# Nanobody mutations against a bacterial stress responsive alpha-beta barrel domain protein

Target sequence: MTGAGRTEEKLMLKHIVFIKFKKDATEAEIADMEKGLRALPSIIPEIKGFEFGRDVVRAERSYDFALVAAFADLDAMKRYQVHPSHVEVVGKVKKVAEGLLAVDFTY

Starting nanobody, numbered sequentially along the chain: DVQLVESGGGLVQAGGSLRLSCAASGFTFSDYSMYWGRQAPGKGREWVSGILSTHGRAAYASSVKGRFTISRDNAKNTLYLQMNNLKPEDTALYYCARIKSPGDWDFDFYWGQGTQVTVSS

Here is the predicted structure of the unmutated complex.
Amino acid sequence: MTGAGRTEEKLMLKHIVFIKFKKDATEAEIADMEKGLRALPSIIPEIKGFEFGRDVVRAERSYDFALVAAFADLDAMKRYQVHPSHVEVVGKVKKVAEGLLAVDFTY
Amino acid sequence: DVQLVESGGGLVQAGGSLRLSCAASGFTFSDYSMYWGRQAPGKGREWVSGILSTHGRAAYASSVKGRFTISRDNAKNTLYLQMNNLKPEDTALYYCARIKSPGDWDFDFYWGQGTQVTVSS
């Protein structure tokens, strides 16, 4: 983003996570993770957008699952990260994930 | 070695208050977000509250929000949990925790030994 044409609008933060599942992860464990994630927007007020899902293309380059979340700023995302309900969900992610990638950017 | 030692638990009547402390050593306390968890009889461990390393911003489980207050004193390397308007369902072993590796997606924790809180009706 250049300085030219910029308004005084406040930038937000996008949090994007890709997960690759363990070969032995069970459907029950993955569904439990999804249920935990689905509950977070109603519990954690810092969440301004929250979408996730399993990959449906299944190409060689595909990961298995993605989460796309939005926050007002980095401080809001940090409060989300320490929230007890989020920490519980991270425990469920650990059961199924062999790898995780993240990108966090302002927009 | 990371050491987390909880204290301040006890027996209290419903509606009462307790203040828990967690004395931390073996690491630079001010660099870490800190947590309280609890485990009630016959239940799994649940997270109660967390507090950021900076700015003191905190988050709470819905079951305790408005009644419990987490705080920290970085000069004393001590984490606190003020528990007001206690209910029988708050009966549990309360644990202090620190994340092992900040920024690690494989969230793992150092746990204290816990302090028992028992709330009688």
């Amino acid at each position: 983003m250049t300085g030219a044409g910029r308004t005084e609008e406040k930038l937000m933060l996008k949090h994007i996570v890709f997960i690759k599942f363990k070969k032995d992860a069970t459907e029950a464990e993955i569904a439990d993770m999804e249920k935990g994630l689905r509950a977070l927007p109603s519990i954690i007020p810092e969440i301004k957008g929250f979408e996730f899902g399993r990959d449906v293309v299944r190409a060689e380059r595909s990961y298995d699952f993605a989460l796309v979340a939005a926050f007002a700023d980095l401080d809001a995302m940090k409060r989300y990260q320490v929230h007890p309900s989020h920490v519980e969900v991270v425990g469920k992610v650990k059961k199924v994930a062999e790898g995780l990638l993240a990108v966090d950017f302002t927009y | 070695d990371v050491q987390l030692v909880e204290s301040g638990g006890g027996l209290v009547q419903a509606g009462g208050s307790l203040r828990l402390s967690c004395a931390a050593s073996g690491f630079t306390f001010s660099d870490y977000s800190m947590y309280w968890g609890r485990q009630a009889p016959g239940k799994g461990r649940e997270w109660v509250s967390g507090i950021l390393s900076t700015h003191g911003r905190a988050a709470y489980a819905s079951s305790v929000k408005g009644r419990f207050t987490i705080s920290r004193d970085n000069a004393k390397n001590t984490l606190y949990l003020q528990m007001n308007n206690l209910k029988p369902e708050d009966t549990a072993l309360y644990y202090c925790a620190r994340i092992k590796s900040p920024g690690d997606w494989d969230f793992d924790f150092y746990w204290g030994q816990g302090t028992q809180v028992t709330v009688s009706s």

Every structure and every verdict on binding here comes from computation, with nothing measured experimentally.

## The CDR2 and CDR3 loops

Q: How does G50D/D106I/F107I compare with the starting nanobody?

A: It is inferior by the score. In CDR3, Asp106 and Phe107 originally make backbone hydrogen bonds to target Lys94, and Phe107 rests on target Val90. A charge at CDR2 position 50 may suit the nearby target Val82 and Pro84 poorly, but the variant cannot be placed reliably.

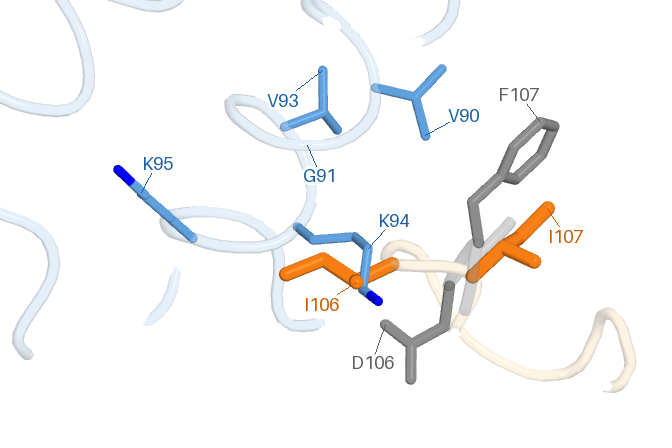
F107I/D106I overlaid on the earlier pose, with old side chains gray, new ones orange and target residues, including Val90 and Lys94, blue. Throughout, dashed lines are the polar contacts of just the one model drawn; a bond that most other predictions lack is treated as absent in the text.

Q: What does R57W/A59L/D106Y/D108W do?

A: The score rates it inferior. Tryptophan cannot keep the salt bridge from Arg57 to target Asp75, and leucine adds bulk where Ala59 meets target Val82 and His83. Both CDR3 mutations remove acids near target Lys94. The resulting contacts are uncertain.

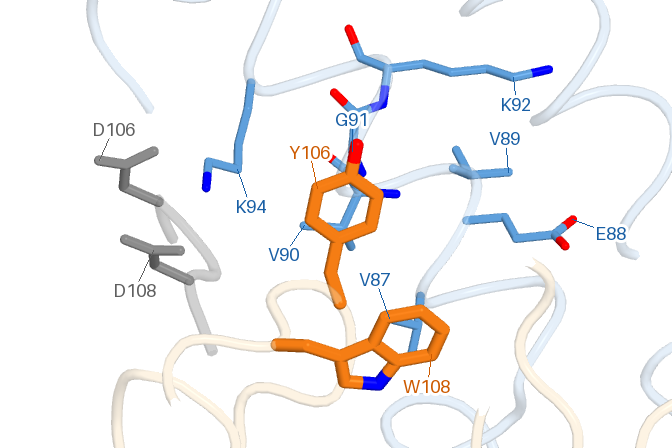
D106Y/D108W laid onto the earlier pose near target Val87, Val90 and Lys94.

## CDR1 and the surface around target Val82

Q: How does Y35N, in CDR1, fare?

A: This variant is inferior by the score. Tyr35 lies against target Val82 and Val87, and with asparagine no dependable binding position emerges. A short polar amide probably cannot cover these valines as the ring does.

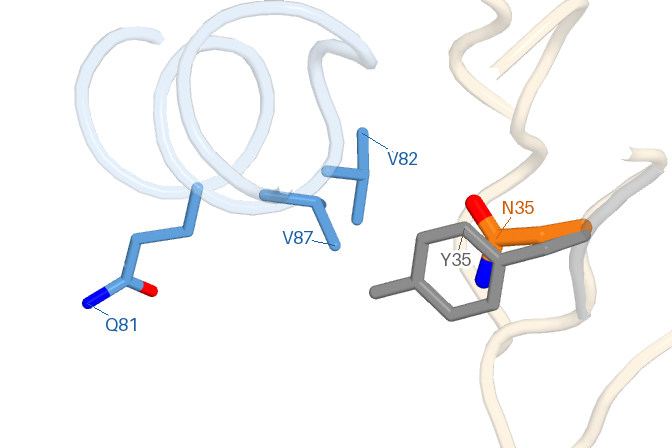
Y35N superimposed on the earlier pose beside target Gln81, Val82 and Val87.

Q: What about Y35N/R57Y/D106E?

A: It also scores as inferior. The binder gives up both the Tyr35 ring and the Arg57 charge that pairs with target Asp75, while the acid against target Lys94 lengthens. The model is too uncertain to separate these effects.

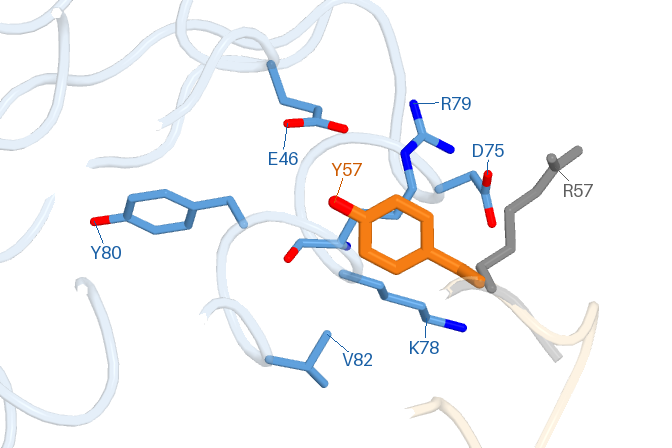
R57Y overlaid on the earlier pose near target Asp75 and Arg79.

Q: Where does S33I/L52Y/F107D rank?

A: By the score, it is inferior. Ser33 grazes target Val82 and Leu52 sits against target Lys78 and Val82; both grow larger. Aspartate puts a charge where Phe107 meets target Val90, a plausible mismatch, although the new interface is unresolved.

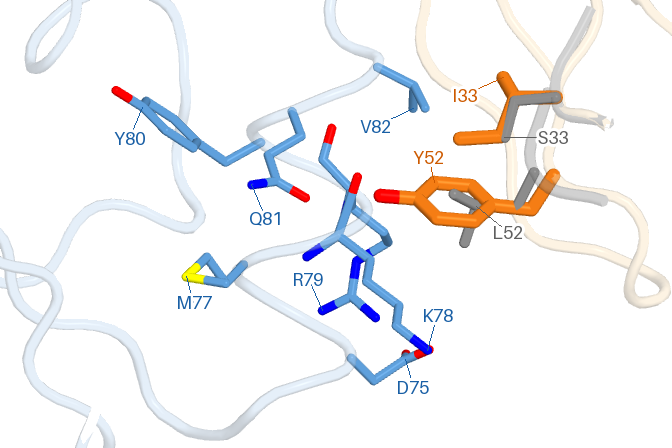
L52Y/S33I set on the earlier pose beside target Lys78 and Val82.

Q: What follows from H55R/R57N/A59H, all in CDR2?

A: The result is inferior by the score. His55 only brushes target Asp75, with which Arg57 pairs. Histidine may be too large for the spot Ala59 occupies against target Val82 and His83, but there is no trustworthy pose to check.

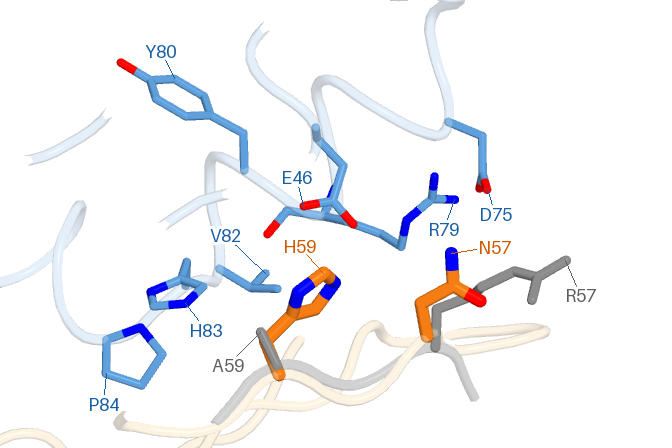
A59H/R57N laid onto the earlier pose near target Asp75, Arg79, Val82 and His83.

## Aromatic contacts in CDR3 and CDR1

Q: What is the effect of W105Y, in CDR3?

A: It proves inferior by the score. Trp105 contacts target Ala97 and Leu100, whereas the tyrosine variant has no clear placement. This nonpolar patch seems to prefer the larger indole to a phenol.

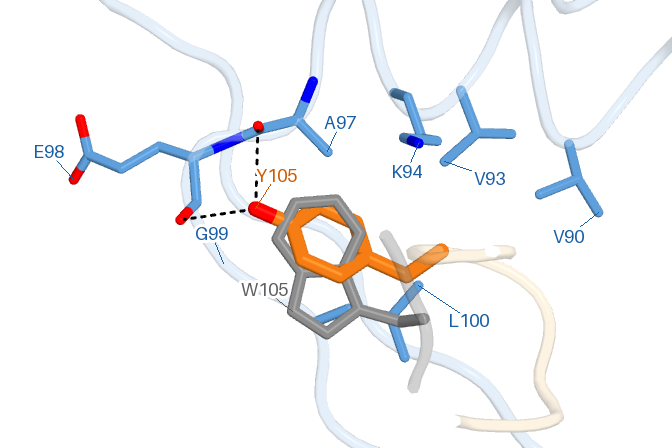
W105Y with target Val90, Ala97 and Leu100.

Q: How does Y35K compare?

A: Lysine is inferior by the score. It replaces the ring on target Val82 and Val87 with a flexible, charged chain, and the pose becomes doubtful. As with asparagine, lost hydrophobic cover is a likely cause.

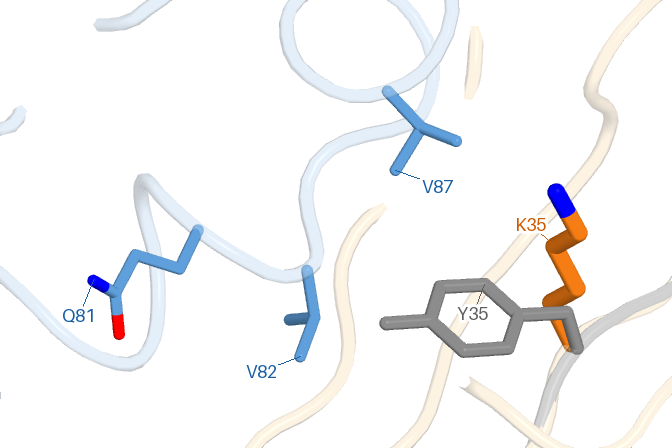
Y35K overlaid on the earlier pose beside target Val82 and Val87.

Q: And S33I/Y35I/W105Y/D106N?

A: The score marks it inferior, leaving the start as the running best. Isoleucine keeps position 35 hydrophobic, but the variant repeats the unfavorable W105Y and alters residues facing target Val82 and Lys94. Its contacts are unreliable, and Ile35 cannot be judged separately.

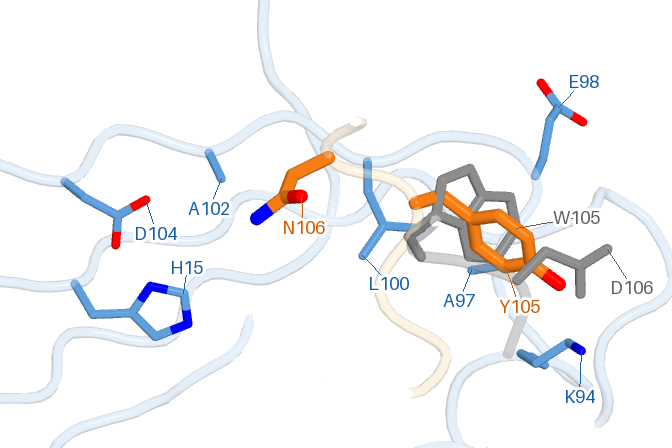
W105Y/D106N with target Lys94, Ala97 and Leu100.

## CDR2 along the target's Asp75 to Val82 helix

Q: What does R57N do alone?

A: It is superior by the score and becomes the running best. Arg57 forms a salt bridge with target Asp75 but also sits close to the like charge of target Arg79. Neutral Asn57 loses the bridge and still touches Arg79, suggesting that relief from repulsion outweighs the loss. The setback with H55R/R57N/A59H therefore probably involves its other mutations.

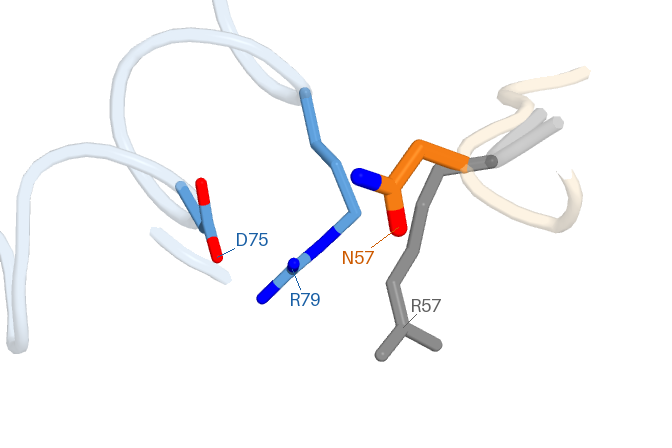
R57N with target Asp75 and Arg79.

Q: With Asn57 in place, how does Y35A/G50A/A59V/F107M fare?

A: It comes out inferior by the score. The rings covering target Val82, Val87 and Val90 disappear, while positions 50 and 59 grow beside Val82. Both lost packing and crowding are possible, and the binder's placement is unclear.

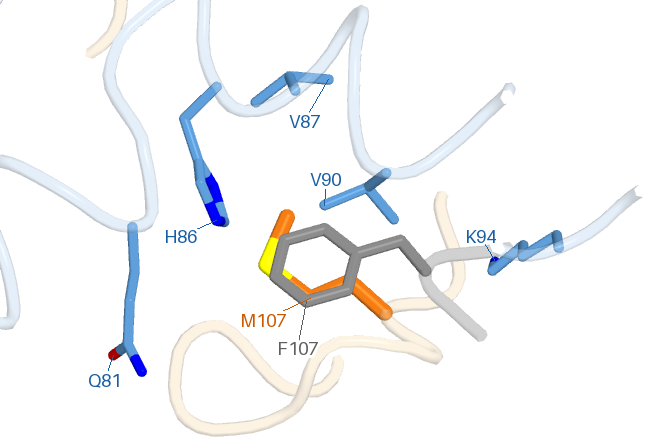
F107M with target Val87, Val90 and Lys94.

Q: What comes of L52Y/T54D/D104E?

A: The score rates it superior, so all three mutations carry forward. Tyr52 keeps leucine's contacts with target Lys78 and Val82. Asp54 forms a salt bridge with Lys78 where threonine has no steady contact, a plausible source of the gain. Glu104, in CDR3, makes no consistent contact at this stage. Elsewhere, Asn57 settles against target Asp75 and Lys78, and Asp106 loses its backbone hydrogen bond to target Lys94.

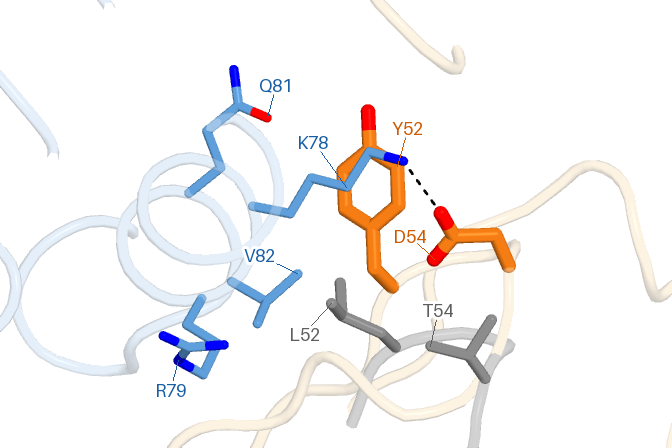
L52Y/T54D with target Lys78, Arg79 and Val82.

Q: Where does G50S/I51Q/Y52F/F107H stand?

A: It is far inferior by the score. Gly50 and Ile51, both skimming target Val82, turn polar, and Tyr52 loses its hydroxyl. Phe107, here against target Val87 and Val90, also becomes more polar. These valines may disfavor polar neighbors, but no credible pose confirms it.

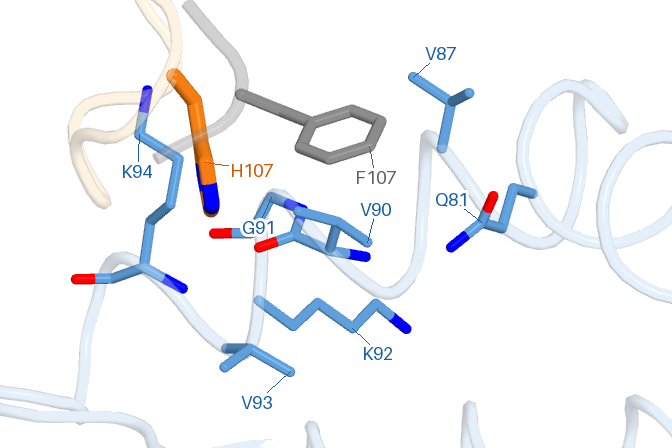
F107H superimposed on the earlier pose near target Val87, Val90 and Lys94.

## CDR3 and the interface rim

Q: How does S33A/G103S/F107A perform?

A: Superior by the score, it becomes the running best. Ala107 packs against target Val90 and Lys94, giving up phenylalanine's contact with target Val87 and the backbone hydrogen bond to Lys94. Position 33 still grazes target Val82, and position 103 has no steady partner. The ring is dispensable here, though the contacts do not explain the gain.

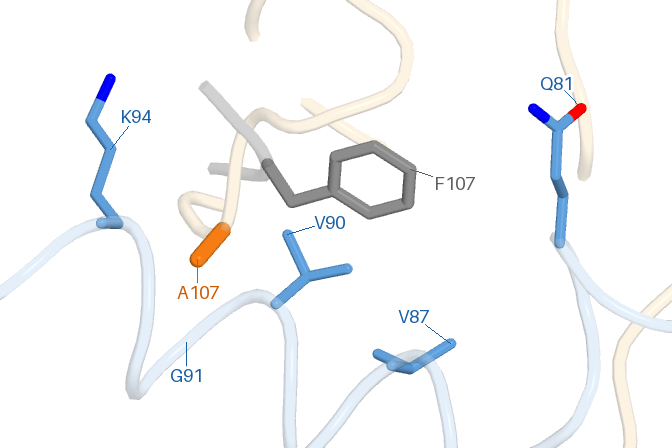
F107A with target Val87, Val90 and Lys94.

Q: What happens with H55G/G56I/I99Q/P102R?

A: This variant is superior by the score and is carried forward. None of these CDR2 and CDR3 positions steadily touches the target, before or after. However, Trp105 leaves target Lys94 and gains target Val17, Val90 and Val93, while Asp106 loses a salt bridge to Lys94. The mutations may reshape the loops so that the indole finds more hydrophobic surroundings.

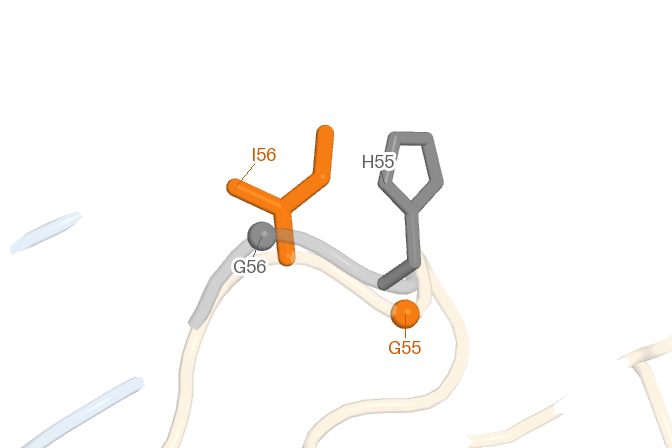
H55G/G56I, with no target residue near enough to draw.

Q: What does A58Y, in CDR2, do?

A: The score is essentially unchanged, and the running best keeps Ala58. Either residue only brushes target Arg79 and Val82, so the added ring probably finds little to engage.

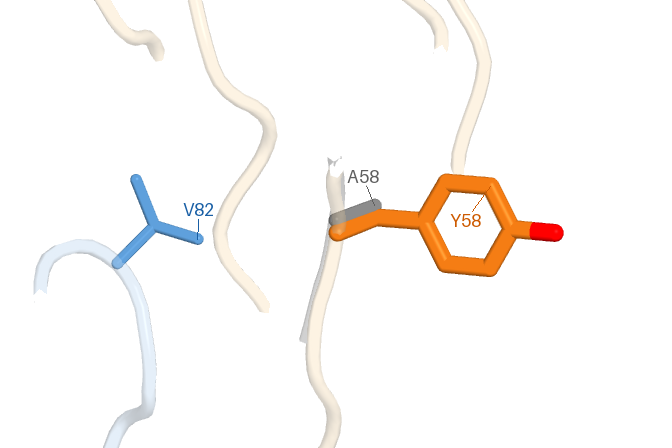
A58Y with target Val82.

## Contacts with target Val82, Val87 and Lys94

Q: How does Y52S/A59V/D108Y compare?

A: By the score, it is far inferior. Serine removes the ring lying on target Lys78 and Val82, and valine may crowd target Val82 and His83. Tyrosine cannot keep the salt bridge Asp108 now makes with target Lys94. With the pose uncertain, any of these could matter.

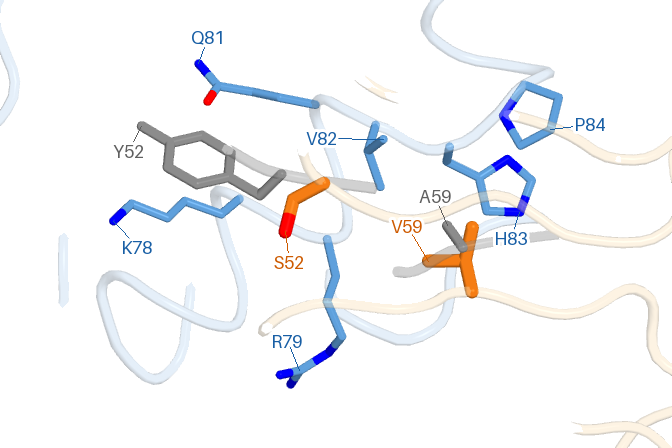
A59V/Y52S with target Lys78, Val82 and His83.

Q: What about Y52F/D106S/F109P?

A: It is inferior by a wide margin in the score. Proline removes the CDR3 ring on target Val87 and may distort the backbone. Tyr52 also loses its hydroxyl, while the replaced Asp106 only skims target Val90. No reliable arrangement emerges to distinguish these effects.

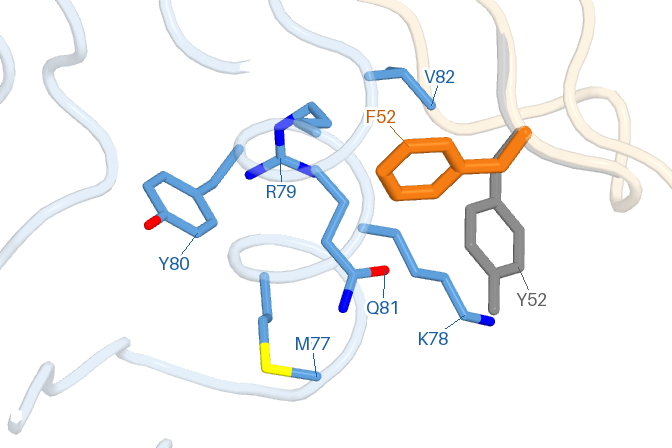
Y52F overlaid on the earlier pose near target Lys78 and Val82.

Q: How does Y35H/G50N/F109M fare?

A: The score judges it far inferior. Tyr35 and Phe109, both against target Val87, are replaced together, and position 50 gains a polar side chain beside target Val82. Poorer cover of these valines is a reasonable inference, though the new contacts are unknown.

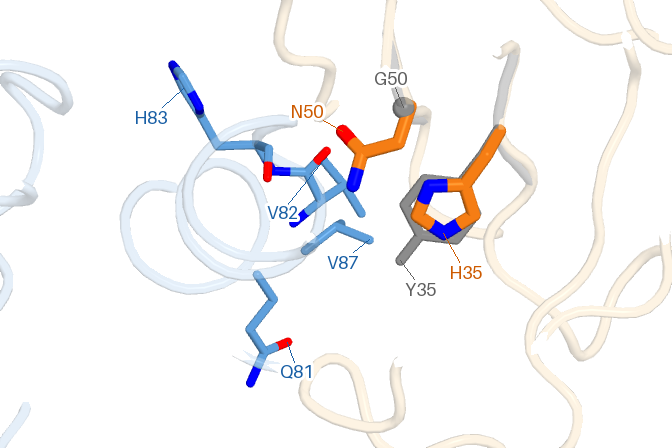
Y35H/G50N laid onto the earlier pose beside target Val82 and Val87.

## The whole interface

The overall best design carries S33A/L52Y/T54D/H55G/G56I/R57N/I99Q/P102R/G103S/D104E/F107A. It is far superior to the start by the score, and its interface is predicted with confidence.

Final sequence: DVQLVESGGGLVQAGGSLRLSCAASGFTFSDYAMYWGRQAPGKGREWVSGIYSDGINAAYASSVKGRFTISRDNAKNTLYLQMNNLKPEDTALYYCARQKSRSEWDADFYWGQGTQVTVSS

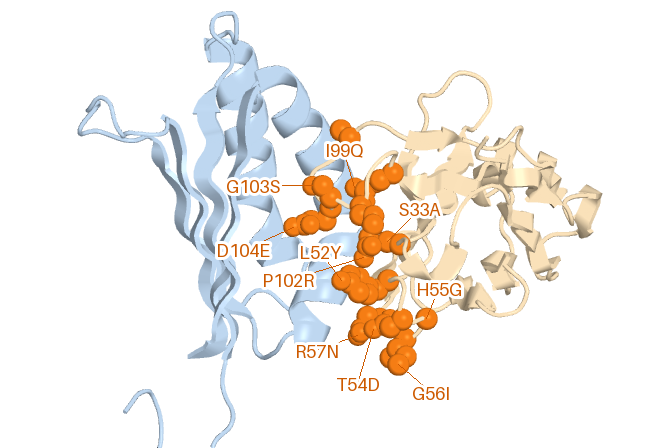
The final complex, with the target pale blue, the binder pale orange and side chains that differ from the start as orange spheres.

The predictions favor aromatic cover of the target's hydrophobic surface: Tyr35 on Val82 and Val87, framework Trp47 on Pro84 and Val87, Tyr52 on Lys78 and Val82, and Phe109 on Val87. The large Trp105 suits the patch of target Val17, Leu67, Val90, Val93 and Leu100. Alanine suffices at binder position 59, against target Val82 and His83, and at 107, against target Val90 and Lys94.

Around this core, they favor acids at binder positions 54 and 108, paired with target Lys78 and Lys94, although Asp54 also lies near the like charge of target Asp75. In the final model, neutral Asn57 hydrogen-bonds to target Asp75 and Arg79, Glu104 to target Gln81, and Tyr60 makes a backbone hydrogen bond with target His83.

The predictions disfavor asparagine or lysine at binder position 35, tyrosine at 105 and arginine at 57. Enlarging Gly50 or Ala59, or replacing Tyr52 or Phe109, also looks unfavorable, though that evidence comes only from combined mutations.